Researcher: An arginine on an edge-to-helix stretch of the site, sitting in a strand beside a leucine and a glutamine, offers both a positive charge and a long side chain to lean against. It belongs to the flagellar protein FlaG from Acidihalobacter, and our binder is an antibody Fv.

The target sequence is: MQPAEINKALVQVNDYLQQQSRTLQFSIDQTTHQTIIKVVDQSTGQVLRQIPPESMVILAQRLQEMQHMESTGVVVKT

The starting design is: VH: EVQLQQSGAELVRPGALVKLSCKASGFTFTGSDVHWVKQRPEQGLEWIGWIDPSNGQTIYDPRFRGKASITADTSSNTAYLQLSSLTSEDAAVYYCATDGDDSSSGFKYWGQGTTLTVSA VL: DIQMTQSPSSLFASLGGKVTITCKASQDVIGILAWFQHKPGKGPRLLIHYARTLQPGIPSRFSGSGSGRDYSFSISNLEPEDIATYYCLQDLSLDTFGGGTKLEIK

The predicted pose of the binder on its target:
Amino acid sequence: MQPAEINKALVQVNDYLQQQSRTLQFSIDQTTHQTIIKVVDQSTGQVLRQIPPESMVILAQRLQEMQHMESTGVVVKT
Amino acid sequence: EVQLQQSGAELVRPGALVKLSCKASGFTFTGSDVHWVKQRPEQGLEWIGWIDPSNGQTIYDPRFRGKASITADTSSNTAYLQLSSLTSEDAAVYYCATDGDDSSSGFKYWGQGTTLTVSA
Amino acid sequence: DIQMTQSPSSLFASLGGKVTITCKASQDVIGILAWFQHKPGKGPRLLIHYARTLQPGIPSRFSGSGSGRDYSFSISNLEPEDIATYYCLQDLSLDTFGGGTKLEIK
Repeated sequence: MQPAEINKALVQVNDYLQQQSRTLQFSIDQTTHQTIIKVVDQSTGQVLRQIPPESMVILAQRLQEMQHMESTGVVVKT
Repeated sequence: EVQLQQSGAELVRPGALVKLSCKASGFTFTGSDVHWVKQRPEQGLEWIGWIDPSNGQTIYDPRFRGKASITADTSSNTAYLQLSSLTSEDAAVYYCATDGDDSSSGFKYWGQGTTLTVSA
Repeated sequence: DIQMTQSPSSLFASLGGKVTITCKASQDVIGILAWFQHKPGKGPRLLIHYARTLQPGIPSRFSGSGSGRDYSFSISNLEPEDIATYYCLQDLSLDTFGGGTKLEIK
């Protein structure tokens, strides 16, 4: 997994969350043997979950897919 | 290979305290979070919280703060769920879950469940 | 807290048919949503992660879709082994399960 791709995905997801006025932030943590991504609630400072770096790319793709569907007027509804 | 072996069924009185266990094998215990989940037939699945065994950090659903306490013992590769001040609302099946070495959802592997009965 | 509304709460279907179950989140979960199968006497079984990523060993007749707040799960070519209760889970911000959908097959 390429570090630049992971960082780009992280920025994309964090920018979206900020635009939605959410207090969540994804951050890189390298305090262990491996790089891990932490989802942090900025209002409390709590780590809500931990995910592998490659998952950031998947999440950015899901976000991009949502934005594409909204621009075309196709929205999955129940 | 990955296994979560939970402790046996418990029958307890209201107001008591119980400690359920979840022994891990087949993966690096300190490398994955352990989740606890409550299941009552009419209420479905309810997430209680998780623990990071590497540093002891926990987080809880607000509904379980003051009720649940999650700990881990890295020398025995065992996570624990302690429930206090038991009432009939606490009678349920309790599951532990983890990703093992596949750090993705937190819920790839599940224990067999522990049935807790609270007698009136 | 993110609330998850899962519907329907129960449904009946025919062998070989298709069913669709939905979950709506109170806030955008950016695709961090999983689907589980739960049968009595066993722990839940993870089927789908990140909205549509099928777990290894899960048949392709199971599928997921959706984004933002709105997610769907479908089972095609229904088999008797699919009789179970199904749950969605958001795990972006504290984990929250949907209320579950009990599937019965006639």

How do they fit together?

Modeller: Every structure and outcome here is computed, so even a believable effect on binding remains unmeasured. Numbering is sequential along each chain. Antibody residues are marked heavy or light, and unmarked ones are FlaG's. The arginine is R49, which forms a salt bridge with light D91. The heavy chain lies along the strand from Q46 to Q50, while the light chain covers L24, F26 and the helices bearing Y16 and R62.

Researcher: What does light R52K/L92R do in the first round?

Modeller: It is predicted to be very harmful. Light R52, in CDR-L2, originally rests against R62 and pairs with E65, and light L92, in CDR-L3, sits against L24 and F26. The variant has no reliable docked structure, so its contacts are unknown. A charge beside those hydrophobic residues is a plausible liability.

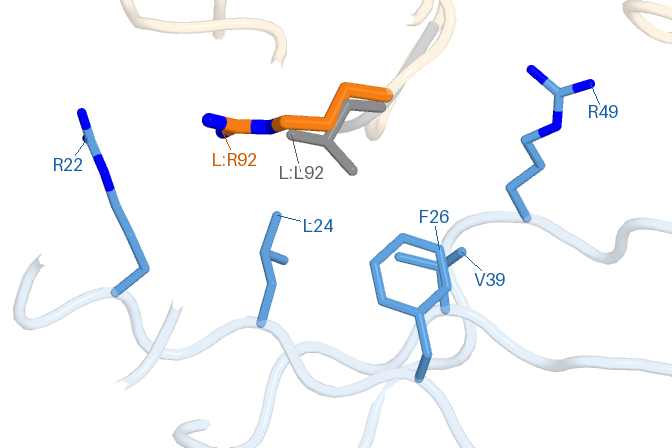
Light L92R near L24 and F26, with the old side chain gray, the new one orange and target residues blue. Dashes in these pictures mark polar contacts in a single prediction; the text goes by what most predictions agree on, which may be fewer bonds.

Researcher: And light Y50A/R52H/S93T?

Modeller: That ranks far below the starting design. Light Y50 normally hydrogen-bonds to S55 and lies across I58 and L59, while light S93 touches L24. Alanine offers neither the ring nor the hydroxyl, though with no dependable placement for the variant, blame is hard to assign.

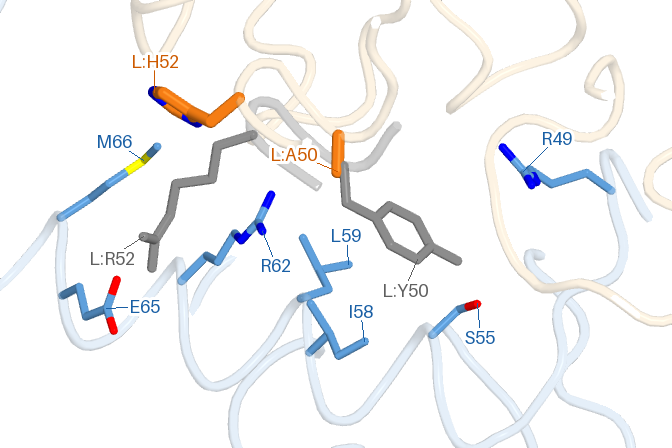
Light Y50A/R52H beside S55, L59, R62 and E65.

Researcher: How about heavy I59F with light R52N/L92F?

Modeller: Predicted binding is sharply reduced. Heavy I59, in CDR-H2, starts against Q46 and L48. The phenylalanines may be too bulky, and asparagine cannot form a salt bridge with E65, but the docking is again too uncertain to tell what matters.

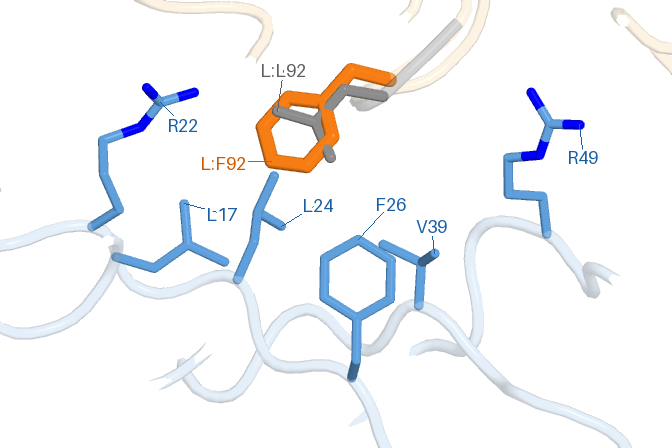
Light L92F with L24, F26 and V39.

Researcher: What follows from heavy S105L with light D28E?

Modeller: This is expected to be a weaker binder. Heavy position 105, in CDR-H3, goes from grazing R49 to contacting I51. Light E28, in CDR-L1, keeps the hydrogen bonds to Y16 and R22 and also reaches Q20. However, light D91 stops nestling against R49, which may offset those gains.

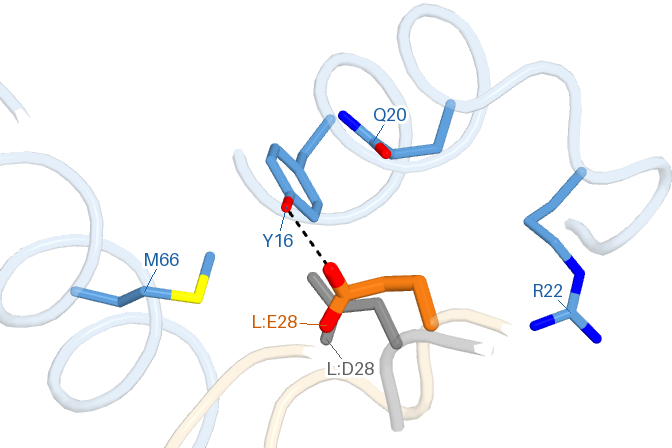
Light D28E among Y16, Q20 and R22.

Researcher: Next comes heavy S105A with light I30W/L92D.

Modeller: It is predicted to diminish binding greatly, and no trustworthy complex emerges. Light I30 ordinarily fits against Y16 and F26, where tryptophan could be crowded. Aspartate at light 92 would meanwhile bring a charge to the greasy surface of L24 and F26.

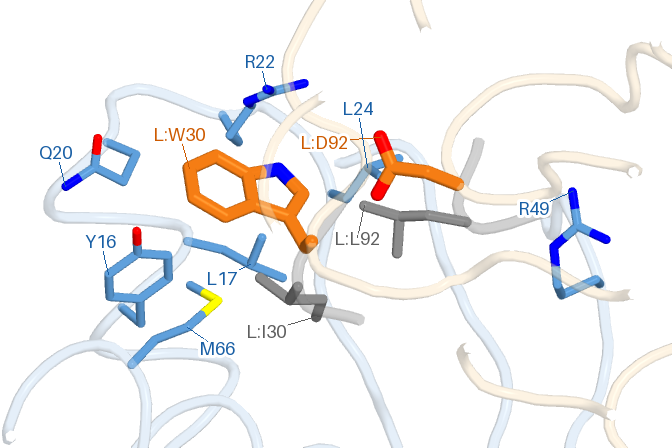
Light I30W/L92D near Y16, R22 and L24.

Researcher: What about heavy D33Y/S105D?

Modeller: Predicted binding is improved, and this becomes the best design so far. In CDR-H1, heavy D33's hydrogen bond to Q50 gives way to a tyrosine lying against R49 and Q50, whose long side chains suit a flat ring. Heavy D105 only brushes R49, although its charge may help. The pair advances despite losing contacts from heavy D52 to Q50 and light L94 to L48.

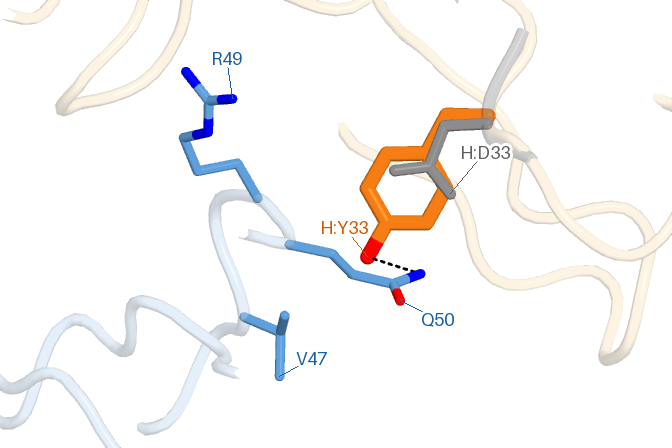
Heavy D33Y next to V47, R49 and Q50.

Researcher: Building on that, what does heavy Y33S with light I32M give?

Modeller: It is predicted to be harmless, ranking about level, and is not kept. Heavy S33 has no lasting contact, and light M32 retains L59 but gives up F26. Light D95 gains a salt bridge to R49 and light Y50 meets I58, perhaps compensating. The tyrosine at heavy 33 therefore seems dispensable in this combination.

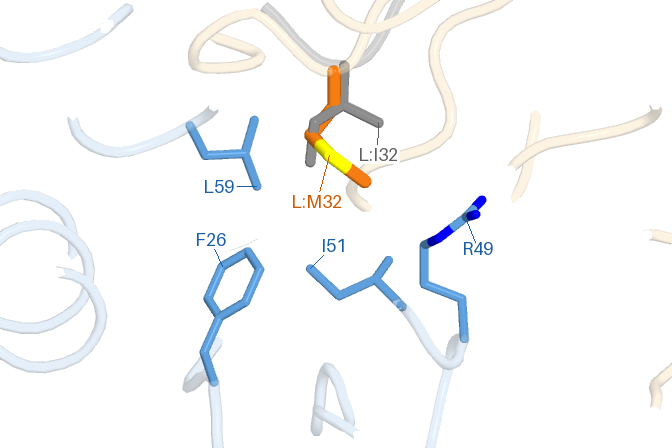
Light I32M with F26, R49 and L59.

Researcher: And light D91V/L92M?

Modeller: Expect a much weaker binder. Light V91 still touches R49 and keeps the backbone hydrogen bond, but cannot make the salt bridge. Light M92 holds L24 without F26, and framework residue light S67 leaves M66. Both charge pairing and hydrophobic fit suffer, so either could be responsible.

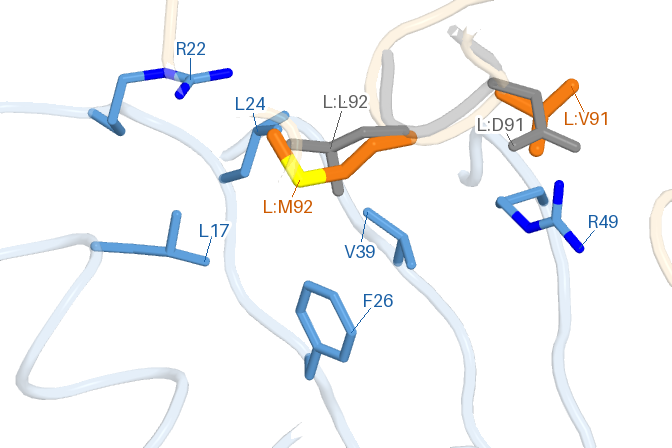
Light D91V/L92M near L24, F26 and R49.

Researcher: How does heavy Y33K with light D28W fare?

Modeller: It ranks lower than the best design so far. Heavy K33 scarcely reaches Q50 and puts a positive charge near R49. Light W28 spreads over Y16, L17, L63 and M66 but loses the hydrogen bond to Y16, and heavy W50 lets go of L48. The extra hydrophobic contact apparently fails to cover these losses.

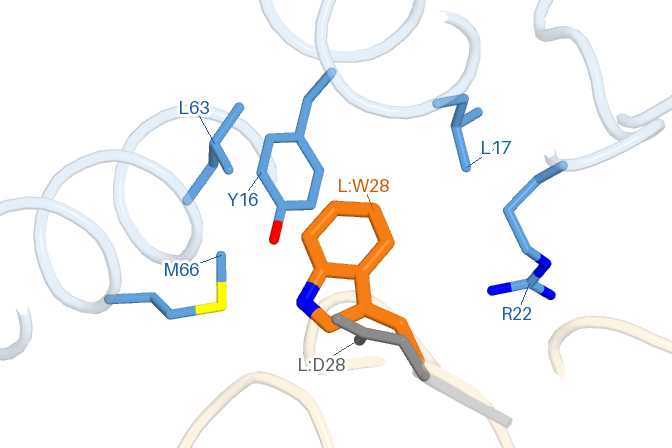
Light D28W among Y16, L17, L63 and M66.

Researcher: What happens with heavy S103G and light D91E?

Modeller: The pair is predicted to boost binding and is carried forward. Heavy position 103 trades its contact with P52 for faint ones around I36 and Q50. Heavy S104 and heavy D105 now make backbone hydrogen bonds to Q50 and R49, suggesting that glycine lets CDR-H3 settle along the strand. Light E91 preserves the salt bridge to R49, though light Y50 loses its bond to S55. Neither replacement can be credited alone.

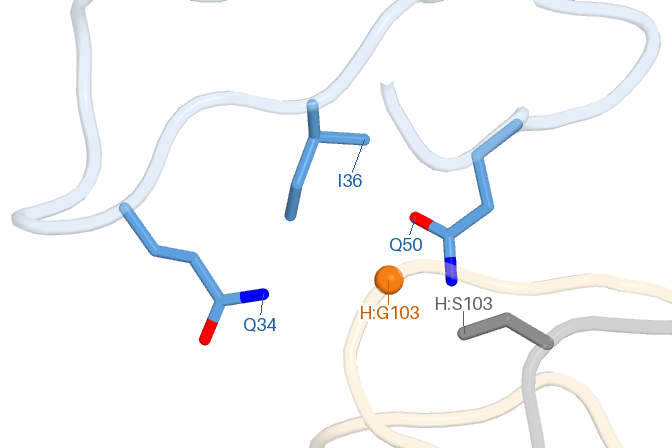
Heavy S103G near Q34, I36 and Q50, with the old binder laid onto the new pose.

Researcher: Then heavy D105I with light G31A?

Modeller: Predicted binding is reduced. Heavy I105 touches R49 and I51, but its backbone bond to R49 is gone, as is heavy S104's to Q50. Light A31 moves from skimming L59 to touching R62. As with leucine at heavy 105, reaching I51 brings no net gain, perhaps because the loop sits differently.

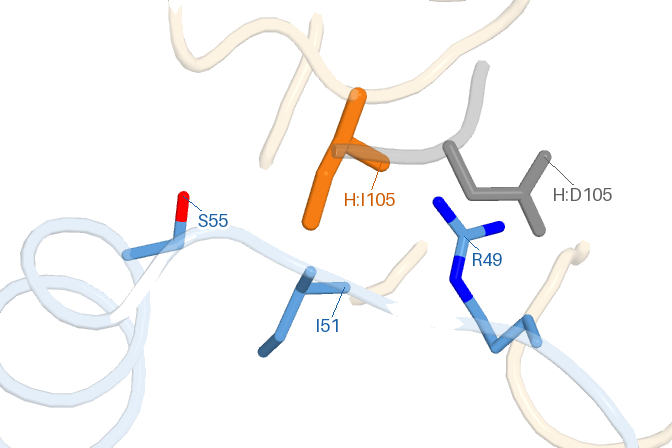
Heavy D105I with R49, I51 and S55, the old binder laid onto the new pose.

Researcher: What of heavy G103V with light D28K?

Modeller: This ranks far lower. Heavy V103 presses against I36, Q50 and I51, while heavy G31 and heavy S104 lose their backbone bonds to Q50, possibly because valine restricts the loop. Light K28 abandons Y16 for M66 and a salt bridge with E70. That new charge pair does not rescue the design.

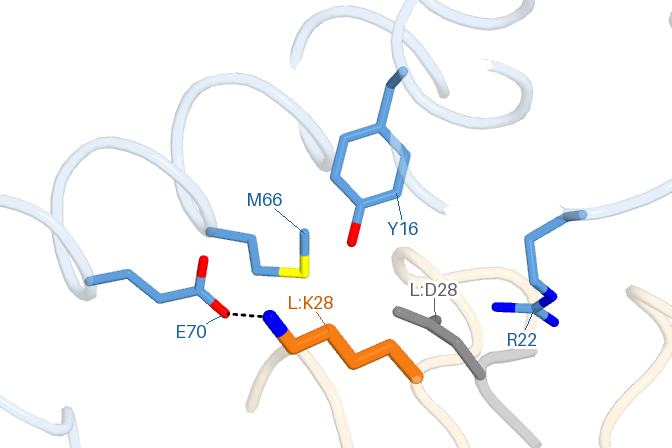
Light D28K with Y16, R22, M66 and E70.

Researcher: And heavy Q57R/I59A with light G31D?

Modeller: These are predicted to be helpful, giving a new best design so far. Light D31 forms a salt bridge with R62, where glycine offered no side chain. Heavy R57, in CDR-H2, turns a faint contact with V47 into a firm one, despite nearing the positive K38. Heavy A59 withdraws from L48 and mostly from Q46, while light L94 regains L48. The salt bridge is an appealing explanation, but it is not isolated here.

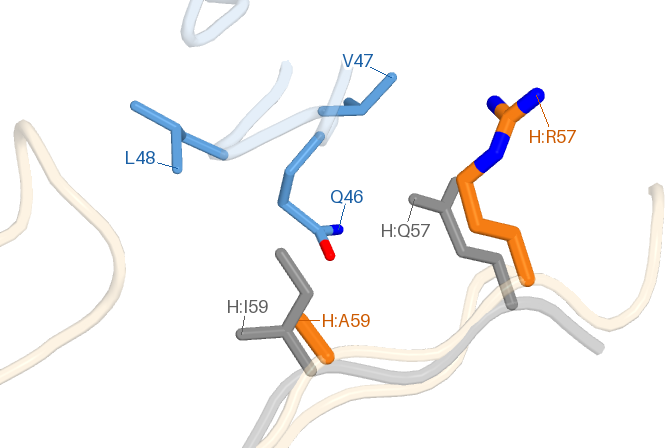
Heavy Q57R/I59A along Q46, V47 and L48.

Researcher: What does heavy Y33V/G103S with light R52Q do?

Modeller: It is expected to be a far weaker binder. Heavy V33 loses the hold on R49 and Q50, and heavy S103 remains only loosely in touch. Light Q52 still meets R62, without the like charge. Heavy G31's bond to Q50 and heavy R57's contact with V47 disappear, suggesting a looser heavy-chain grip.

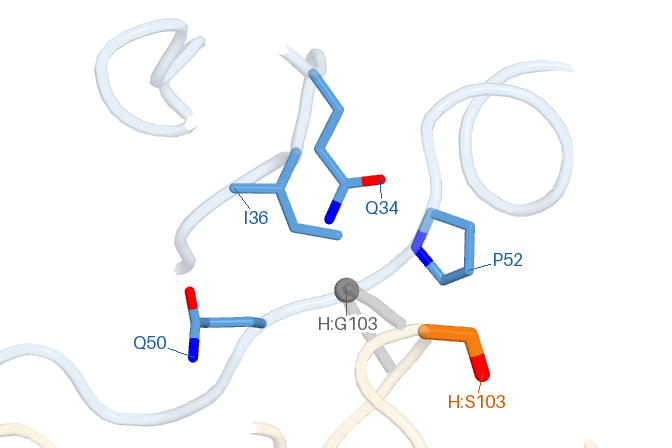
Heavy G103S near I36, Q50 and P52.

Researcher: How about heavy D52S with light D28S?

Modeller: That is predicted to diminish binding. In the best design so far, heavy D52 forms a salt bridge with K38, whereas serine finds no stable partner. Light S28 keeps Y16 and R22 but loses Q20, and heavy Y33 slips off R49. Shorter, neutral side chains seem to do less at these polar spots.

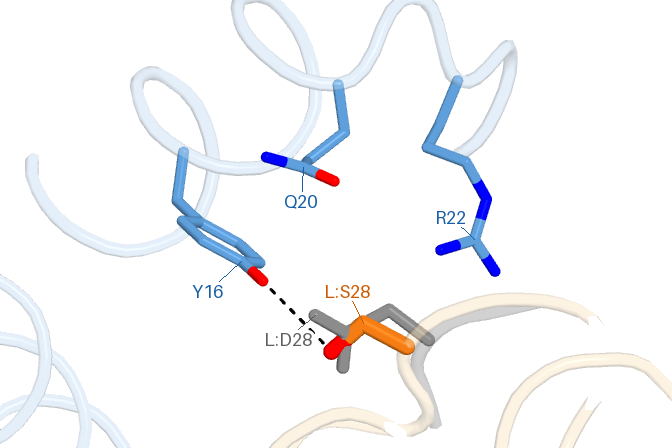
Light D28S beside Y16, Q20 and R22.

Researcher: And heavy D52N with light R52S?

Modeller: The combination is predicted to be harmful. Heavy N52 has aspartate's shape yet loses K38, hinting that the charge matters, and heavy R57 leaves V47. Light S52 exchanges a like-charge contact with R62 for a hydrogen bond, which looks favorable but brings no overall gain.

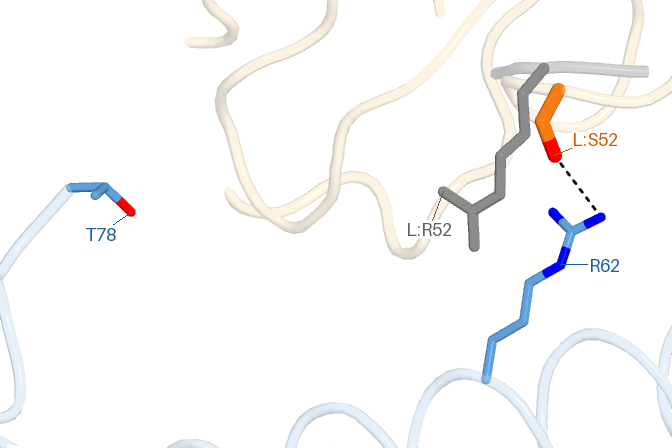
Light R52S with R62 and T78.

Researcher: What comes of heavy K108D with light D31S/S93T?

Modeller: It ranks lower. Heavy position 108 stays clear of FlaG either way. Light S31 touches R62 without the salt bridge, while light T93 firms up against L48. Light R52 regains E65, but heavy R57 loses V47 and heavy S104 loses its bond to Q50. The result fits a useful role for light D31 without proving it.

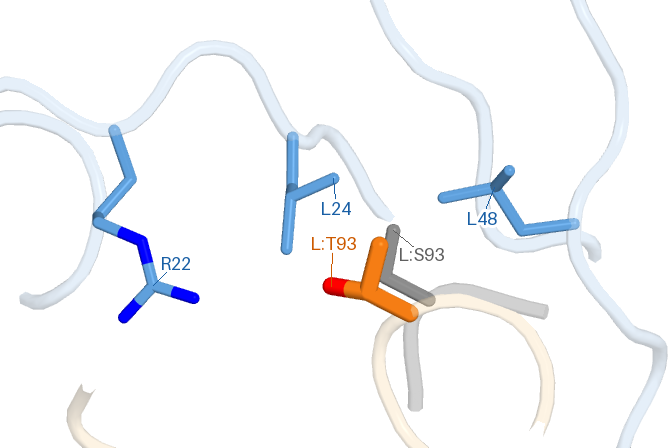
Light S93T near R22, L24 and L48.

Researcher: Which design stands best overall?

Modeller: The one from round thirteen, carrying heavy D33Y/Q57R/I59A/S103G/S105D and light G31D/D91E. It is expected to be a much stronger binder than the start, and its interface is modelled with confidence.

Its sequence is: VH: EVQLQQSGAELVRPGALVKLSCKASGFTFTGSYVHWVKQRPEQGLEWIGWIDPSNGRTAYDPRFRGKASITADTSSNTAYLQLSSLTSEDAAVYYCATDGDDGSDGFKYWGQGTTLTVSA VL: DIQMTQSPSSLFASLGGKVTITCKASQDVIDILAWFQHKPGKGPRLLIHYARTLQPGIPSRFSGSGSGRDYSFSISNLEPEDIATYYCLQELSLDTFGGGTKLEIK

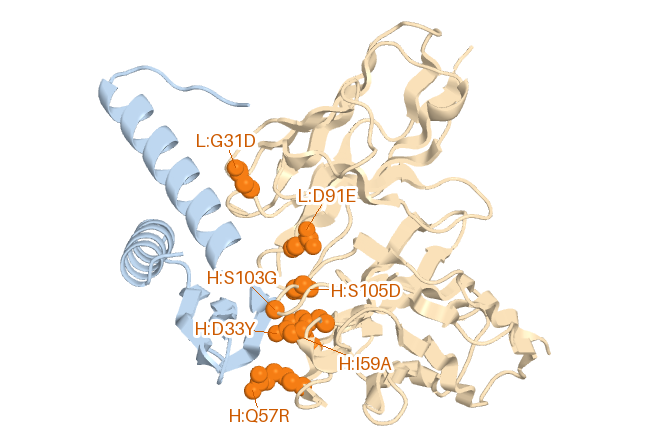
The final complex, with FlaG pale blue, the antibody pale orange and side chains that differ from the start as orange spheres.

Researcher: So what does FlaG want from a binder?

Modeller: The predictions favor a close fit along the strand from V47 to Q50, with heavy W50 on V47 and L48, heavy Y33 against R49 and Q50, and a flexible glycine at heavy 103 beside the backbone bonds of heavy S104 and heavy D105. They favor acids facing the positive residues: light 31 for R62, heavy 52 for K38, and light 91 near R49, although that salt bridge comes and goes. Light D28 supplies hydrogen bonds to Y16, Q20 and R22, light I30 and light L92 give moderate hydrophobic bulk at F26, and light Y50 meets S55.

They disfavor charged or larger residues at light 92, large hydrophobic ones at heavy 105, and removing those acids. Every variant replacing light R52 also ranks lower, despite its positive neighbor R62. Since replacements always come in groups, each of these preferences is an inference.